Engineer: The target is a DUF493 domain-containing protein from an unclassified Helicobacter.

Target sequence: MNDEKKIEYPCVWEYKIFTSDKDYVLKEIANLSSEIKILSSDRQSKNGKYTVIDTSLHVENEEERNSMFTKLRSLKEVHLVI

Starting nanobody, numbered sequentially along the chain: QVQLQESGGGLVQAGGSLRLSCAVSGSSVKWLQVDWYRQAPGKQRELVASLNSVGNTAYADSVKGRFTITRDNAKNTVYLQMNSLKPEDTAVYYCHAIIIRDLEDLEPYDYWGQGTQVTVSS

Backbone model:
Amino acid sequence: MNDEKKIEYPCVWEYKIFTSDKDYVLKEIANLSSEIKILSSDRQSKNGKYTVIDTSLHVENEEERNSMFTKLRSLKEVHLVI
Amino acid sequence: QVQLQESGGGLVQAGGSLRLSCAVSGSSVKWLQVDWYRQAPGKQRELVASLNSVGNTAYADSVKGRFTITRDNAKNTVYLQMNSLKPEDTAVYYCHAIIIRDLEDLEPYDYWGQGTQVTVSS
Repeated sequence: MNDEKKIEYPCVWEYKIFTSDKDYVLKEIANLSSEIKILSSDRQSKNGKYTVIDTSLHVENEEERNSMFTKLRSLKEVHLVI
Repeated sequence: QVQLQESGGGLVQAGGSLRLSCAVSGSSVKWLQVDWYRQAPGKQRELVASLNSVGNTAYADSVKGRFTITRDNAKNTVYLQMNSLKPEDTAVYYCHAIIIRDLEDLEPYDYWGQGTQVTVSS
């Protein structure tokens, strides 16, 4: 079963970023893009090990969505992006 | 308990292809972020490719256009197709997975495979 759904573009895509160093990652996100929005930066995983930063970005196509995913996933101190 | 078993490594001539497999047990692969990392002797481990549970993909610049990460839910397996291999691709390749087991707690758990050697001869 293919679990990937069709995504209609343009759209607003949300990335959830798990990090143990929120301040560093927020600074790096600002350096990566002036267009990405921070929706929340105060949620924590159950054991408090990670902060979950909720973000959104308007994307025109799959290439833009994956380009930003690549940048976020490649940041130091980022554990998981979903 | 999630377990990862890598296969498909070996010796191949430059310009050749290999497909690495990461077989997953203990969870459906569709709920995972799966990464491929590699580590060459004397170098730090580096991210090669990533595929998350919502279908986003990422590739290191050094492999973009040559490597493709895919997921086969029926076989519960993630693949790394490696084409146009170069001697600098020689490394131990590791499968890495992250799962959030409970949507209410948002707690990620990490799992690593043991690694598979890829050697590209000139």

Analyst: All structures and outcomes here come from a prediction model, so real binding may differ.

Engineer: Is the Q33W mutant worth synthesizing if my goal is tighter binding?

Analyst: No, it is predicted to bind far worse. Gln33 in the binder's CDR1 rests against the target's Leu80 and hydrogen-bonds to the backbone of its Val81. With tryptophan, the model cannot place the binder reliably. The bulky ring may not fit where the slender amide does.

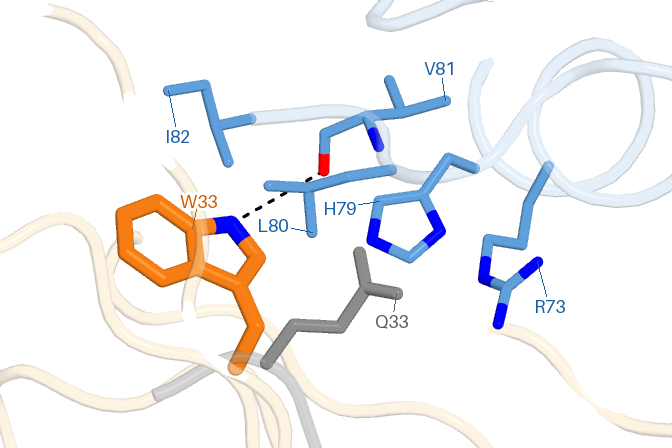
Q33W near the target's Arg73, Leu80 and Val81, with the old side chain gray, the new one orange and target residues blue. Dashes in these pictures mark polar contacts in a single prediction; the description keeps to bonds found in a majority of the models.

Engineer: Evaluate A58I: better binder, worse binder, or equivalent?

Analyst: A much worse binder, by prediction. Ala58 in CDR2 lies against Phe69 and Thr70 on a target helix, and the mutant has no dependable binding arrangement. That suggests little room for a branched side chain.

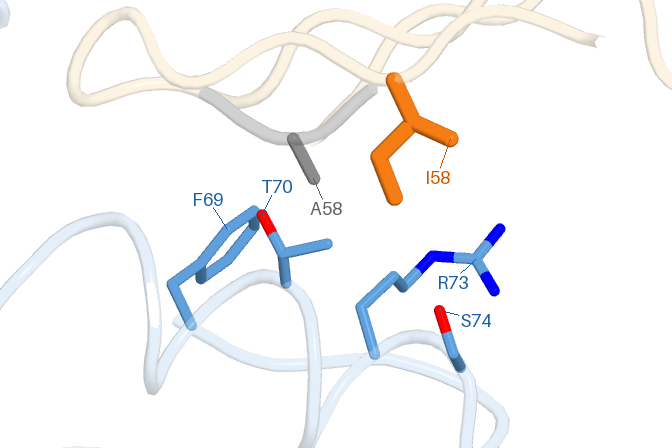
A58I beside the target's Phe69 and Thr70.

Engineer: How does N56F change affinity for the target?

Analyst: It is expected to lower it sharply. Asn56 in CDR2 hydrogen-bonds to the target's Arg65 and touches its Phe69. Phenylalanine is larger and cannot make that bond, though the modelled complex is too uncertain to show which matters.

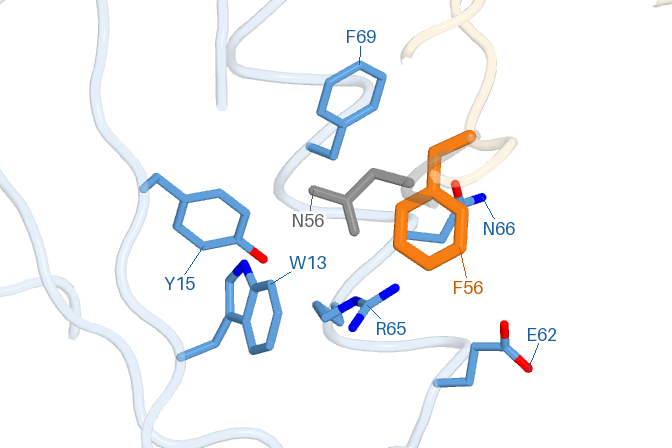
N56F with the target's Arg65, Asn66 and Phe69.

Engineer: Does N52Y strengthen how the binder holds onto the target?

Analyst: No, predicted binding gets far weaker. Asn52 in CDR2 sits against the target's Phe69 while hydrogen-bonding to its Val81 backbone. The tyrosine mutant finds no convincing placement, perhaps because a long ring cannot reproduce that short polar link.

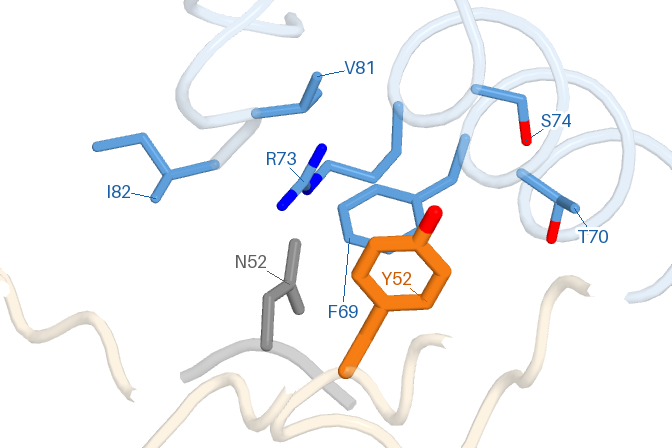
N52Y among the target's Phe69, Val81 and Ile82.

Engineer: Does E107N compromise recognition of the target?

Analyst: No, predicted recognition improves, making this the best design so far. Glu107 in CDR3 hydrogen-bonds to the target's Ser45 and the backbone of its Lys46 and Asn47. Asparagine gives up the Ser45 bond, keeps the backbone bonds and adds one to the Asn47 side chain. An amide both donates and accepts hydrogen bonds, which may suit this loop. The binder's Leu106 also reaches Ser45, while its Asp110 trades a hydrogen bond to the target's His79 for simple contact.

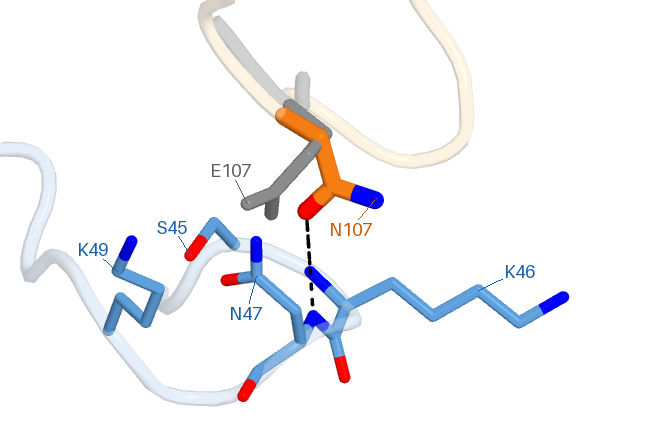
E107N at the target's Ser45, Lys46 and Asn47.

Engineer: With E107N carried forward, is N52K/Y59E worth synthesizing?

Analyst: No, the model expects much worse binding and settles on no clear complex. Both swaps are in CDR2. Lysine replaces the amide bonded to the target's Val81 backbone, while Tyr59 only grazes the target's Thr70. I suspect position 52, but the pair cannot separate their effects.

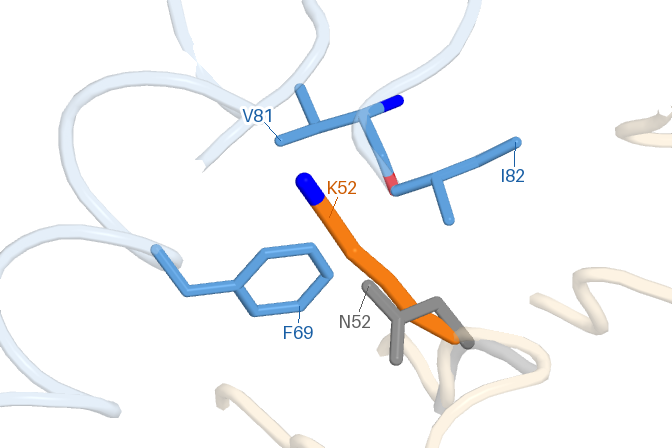
N52K near the target's Phe69, Val81 and Ile82, with the mutant laid onto the earlier design's pose.

Engineer: Is N56D better, worse, or equivalent?

Analyst: Worse, according to the prediction. Aspartate turns the hydrogen bond with the target's Arg65 into a salt bridge and still touches its Phe69. But neighbors shift: the binder's Ser50 moves from Phe69 to the target's Arg73, Val54 leaves the target's Ile82, and Thr57 loses a bond to the target's Asn66 while gaining one to Thr70. The rearrangement may cost more than the charge pairing earns.

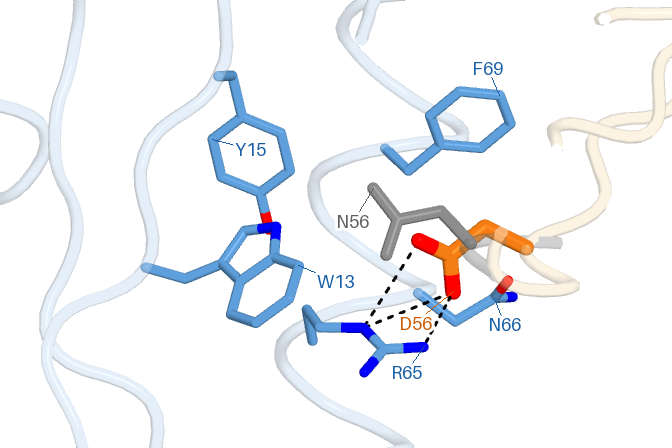
N56D beside the target's Arg65, Asn66 and Phe69.

Engineer: What does L106V do to affinity?

Analyst: It lowers predicted affinity greatly. Leu106 in CDR3 touches the target's Phe18 and Ser45, whereas valine touches Phe18 and Leu80. The binder's Ile100 shifts from Phe18 toward the target's Ile82, and hydrogen bonds vanish from Gln33 to the target's Val81 and from Asp105 to its Lys46. The shorter side chain seems to seat the loop differently.

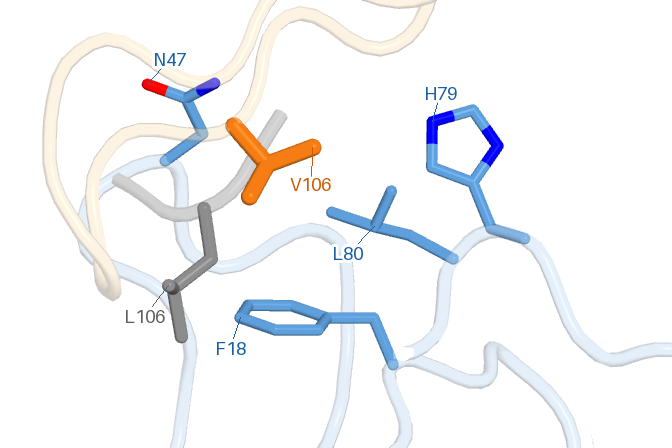
L106V near the target's Phe18 and Leu80, with the old binder laid onto the new pose.

Engineer: Does G55R/P108L strengthen the hold?

Analyst: Yes, it strengthens modelled binding and becomes the best design so far. In CDR2, Arg55 keeps glycine's backbone bond to the target's Arg65 and adds a salt bridge with its Glu4 and a hydrogen bond to its Lys5 backbone. In CDR3, Pro108 touches the target's Tyr50 and His79, while leucine reaches Tyr50, Phe18 and Leu80, a good hydrophobic match. The binder's Gln33 also gains a bond to the His79 backbone, though Asp110 loses touch with that residue. Either swap, or both, could be responsible.

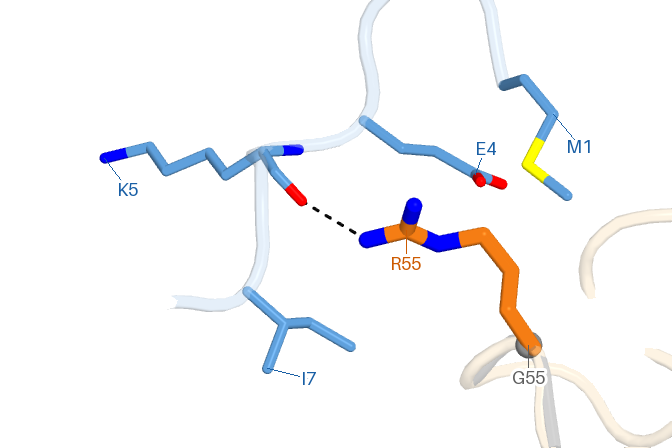
G55R with the target's Glu4, Lys5 and Ile7.

Engineer: Keeping those swaps, does A58P/L106Y compromise recognition?

Analyst: Yes, predicted recognition suffers badly, and no trustworthy complex emerges. Proline constrains the backbone where Ala58 meets the target's Phe69 and Thr70. Tyrosine puts a large ring where Leu106 meets its Phe18 and Ser45. Either might disrupt the fit.

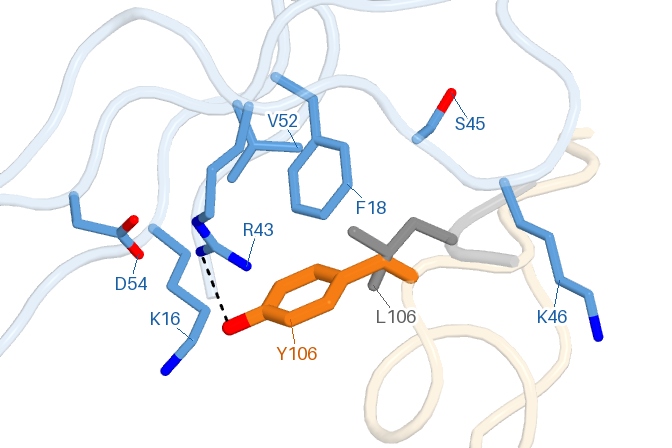
L106Y near the target's Phe18, Ser45 and Val52.

Engineer: Would L106H be worth making for tighter binding?

Analyst: No, it is predicted to bind worse. Histidine keeps leucine's contacts with the target's Phe18 and Ser45 and adds its Val52, so the contacts alone don't explain the decline. A polar ring may suit this largely hydrophobic spot less well.

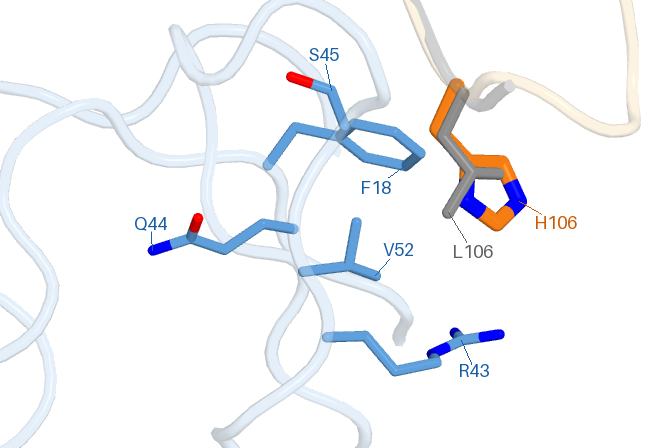
L106H among the target's Phe18, Ser45 and Val52.

Engineer: How would you rate Q33H/I100F?

Analyst: Equivalent in the model, so it is not kept. His33 still touches the target's Leu80 and adds Ile82, but lacks glutamine's bonds to the His79 and Val81 backbone. In CDR3, Phe100 retains isoleucine's contacts with the target's Phe18 and Leu80 and also reaches Ile82. The binder's Asp110 regains its bond to His79. Gains and losses may cancel.

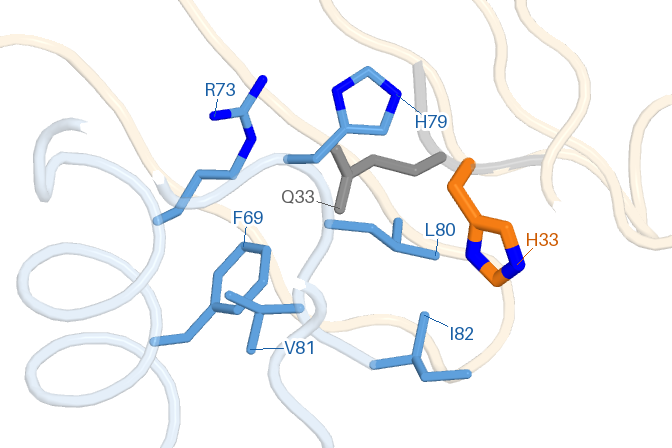
Q33H beside the target's His79, Leu80, Val81 and Ile82.

Engineer: How does I98P/L108I change affinity?

Analyst: Predicted affinity stays about the same, and the best design so far stands. In CDR3, Ile98 touches the target's His79 and Leu80, and proline keeps only Leu80. Ile108 picks up His79 while preserving leucine's contacts, and the binder's Val54 gains a backbone bond to the target's Arg65. Much the same surface stays covered, which could explain the tie.

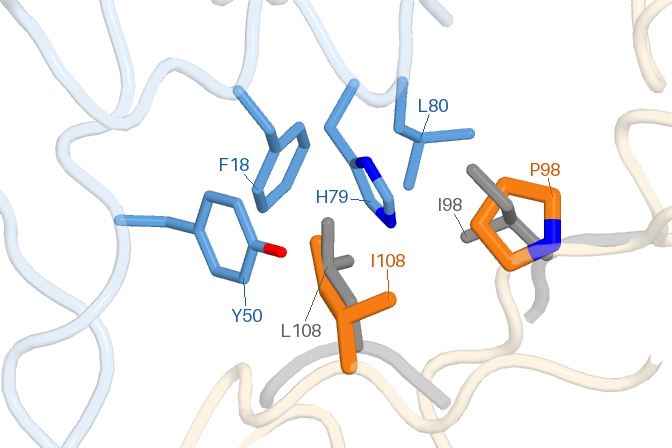
L108I and I98P with the target's Phe18, Tyr50, His79 and Leu80.

Engineer: Does S50V tighten the binder's grip?

Analyst: No, computed binding stays roughly where it is, so serine remains. Ser50 in CDR2 touches the target's Phe69, and valine adds its Arg73. The binder's Arg55 also reaches the target's Ile7. However, the binder's Asp35 loses its salt bridge with Arg73, and Gln33 loses its bonds to the target backbone. Extra nonpolar contact may just offset the polar losses.

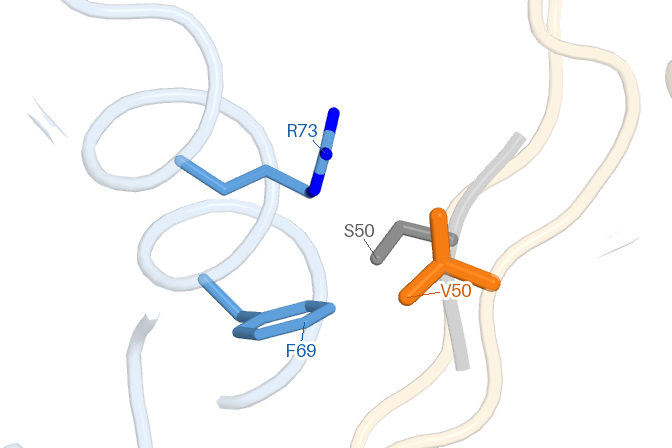
S50V next to the target's Phe69 and Arg73.

Engineer: Is recognition compromised by N52L?

Analyst: Yes, severely, the model predicts. Leucine keeps contact with the target's Phe69 and adds Ile82, but cannot hydrogen-bond to its Val81 backbone. The binder's Gln33 loses its Val81 bond too, Val54 leaves the target's Trp13, and Arg55 lies less closely against its Glu4. Leucine is near asparagine in size, so the amide itself seems important.

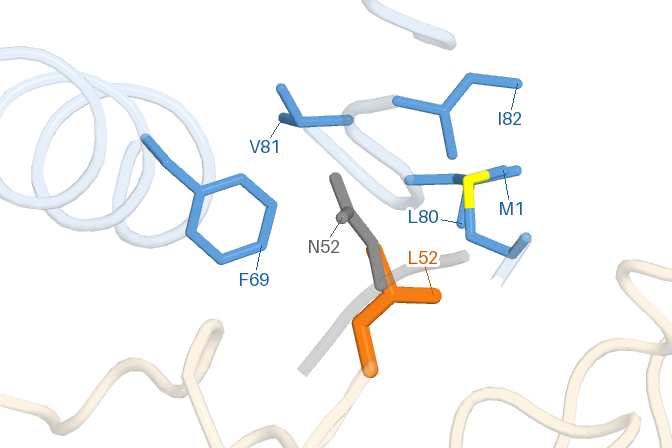
N52L among the target's Phe69, Val81 and Ile82.

Engineer: Is T57I worth synthesizing?

Analyst: Probably not, since predicted binding looks unchanged. Thr57 in CDR2 bonds to the target's Asn66 through both backbone and side chain. Isoleucine keeps only the backbone bond, suggesting the hydroxyl is dispensable. The swap is not carried forward.

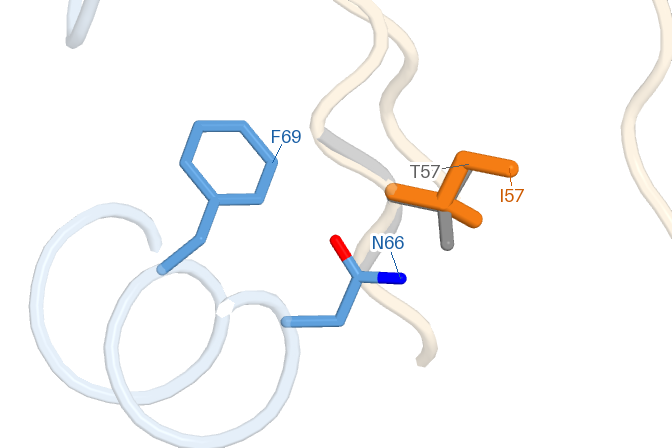
T57I near the target's Asn66 and Phe69.

Engineer: And I98T: better, worse, or equivalent?

Analyst: A better binder by prediction, and now the best design so far. Threonine keeps isoleucine's contact with the target's Leu80 and drops His79, while the binder's Gln33 gains contact with the target's Arg73. It makes no new hydrogen bond to the target, and proline shows the same Leu80 contact in a paired mutant that only ties, so the contacts leave the gain largely unexplained.

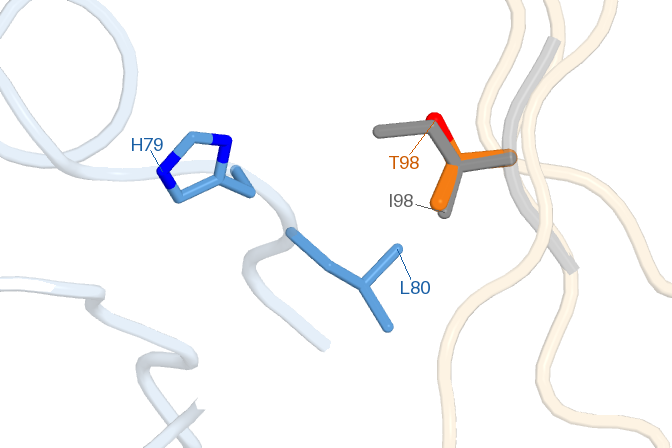
I98T beside the target's His79 and Leu80.

Engineer: With Thr98 in place, how does N56V affect affinity?

Analyst: It is expected to reduce it greatly. Asn56 now touches only the target's Phe69, and valine adds Arg65 and Asn66. Yet the binder's Ser50 loses Phe69, and Val54 loses the target's Trp13 and Ile82. Since phenylalanine and aspartate also fare poorly, asparagine may help position CDR2 as a whole.

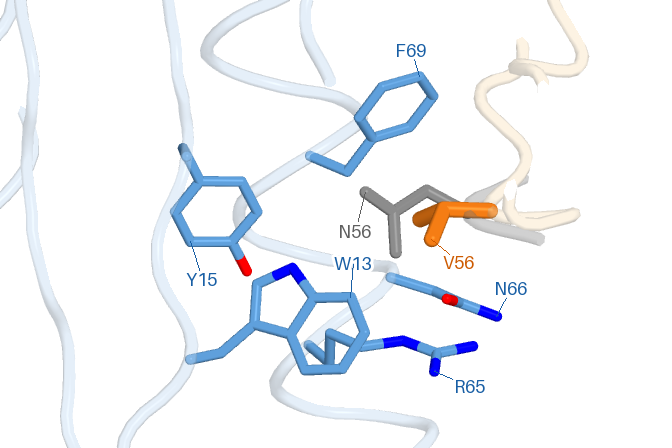
N56V with the target's Trp13, Arg65, Asn66 and Phe69.

Engineer: Which design comes out best overall?

Analyst: The one carrying G55R/I98T/E107N/P108L, predicted to bind far better than the start, with a confidently modelled interface.

Its sequence is: QVQLQESGGGLVQAGGSLRLSCAVSGSSVKWLQVDWYRQAPGKQRELVASLNSVRNTAYADSVKGRFTITRDNAKNTVYLQMNSLKPEDTAVYYCHATIIRDLEDLNLYDYWGQGTQVTVSS

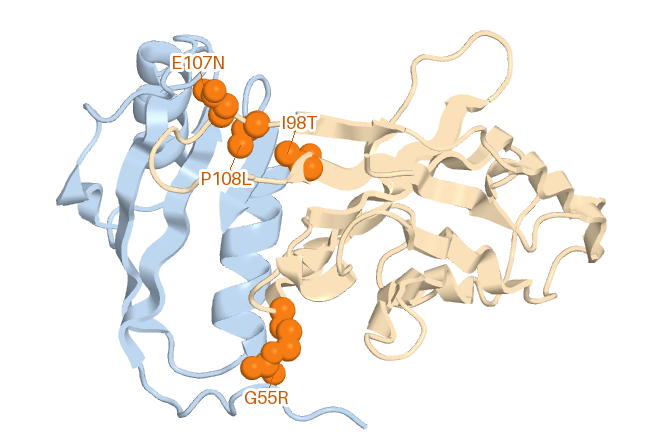
The whole final complex, with the target pale blue, the binder pale orange and side chains that differ from the start as orange spheres.

Engineer: What does this target want from a binder?

Analyst: The predictions favor compact residues along the helix bearing the target's Phe69, especially the binder's Asn52, Asn56 and Ala58. Asn52 and Gln33 offer amides to the target's Val81 backbone, while the binder's Asp35 and Tyr37 give polar partners to its Arg73.

Over the target's Phe18, Tyr50 and Leu80, they favor hydrophobic side chains at binder positions 100, 106 and 108, with leucine preferred at 106 and threonine alongside at 98. Asparagine at 107 suits the target's Lys46 and Asn47 loop. Arg55 complements the target's Glu4, although its benefit is seen only together with Leu108.

Binder positions 50 and 57 tolerate the nonpolar swaps tried, without gain. The predictions argue against tryptophan at 33, extra bulk at 58, and replacing Asn52, Asn56 or Leu106, even when the replacement adds a contact or a salt bridge.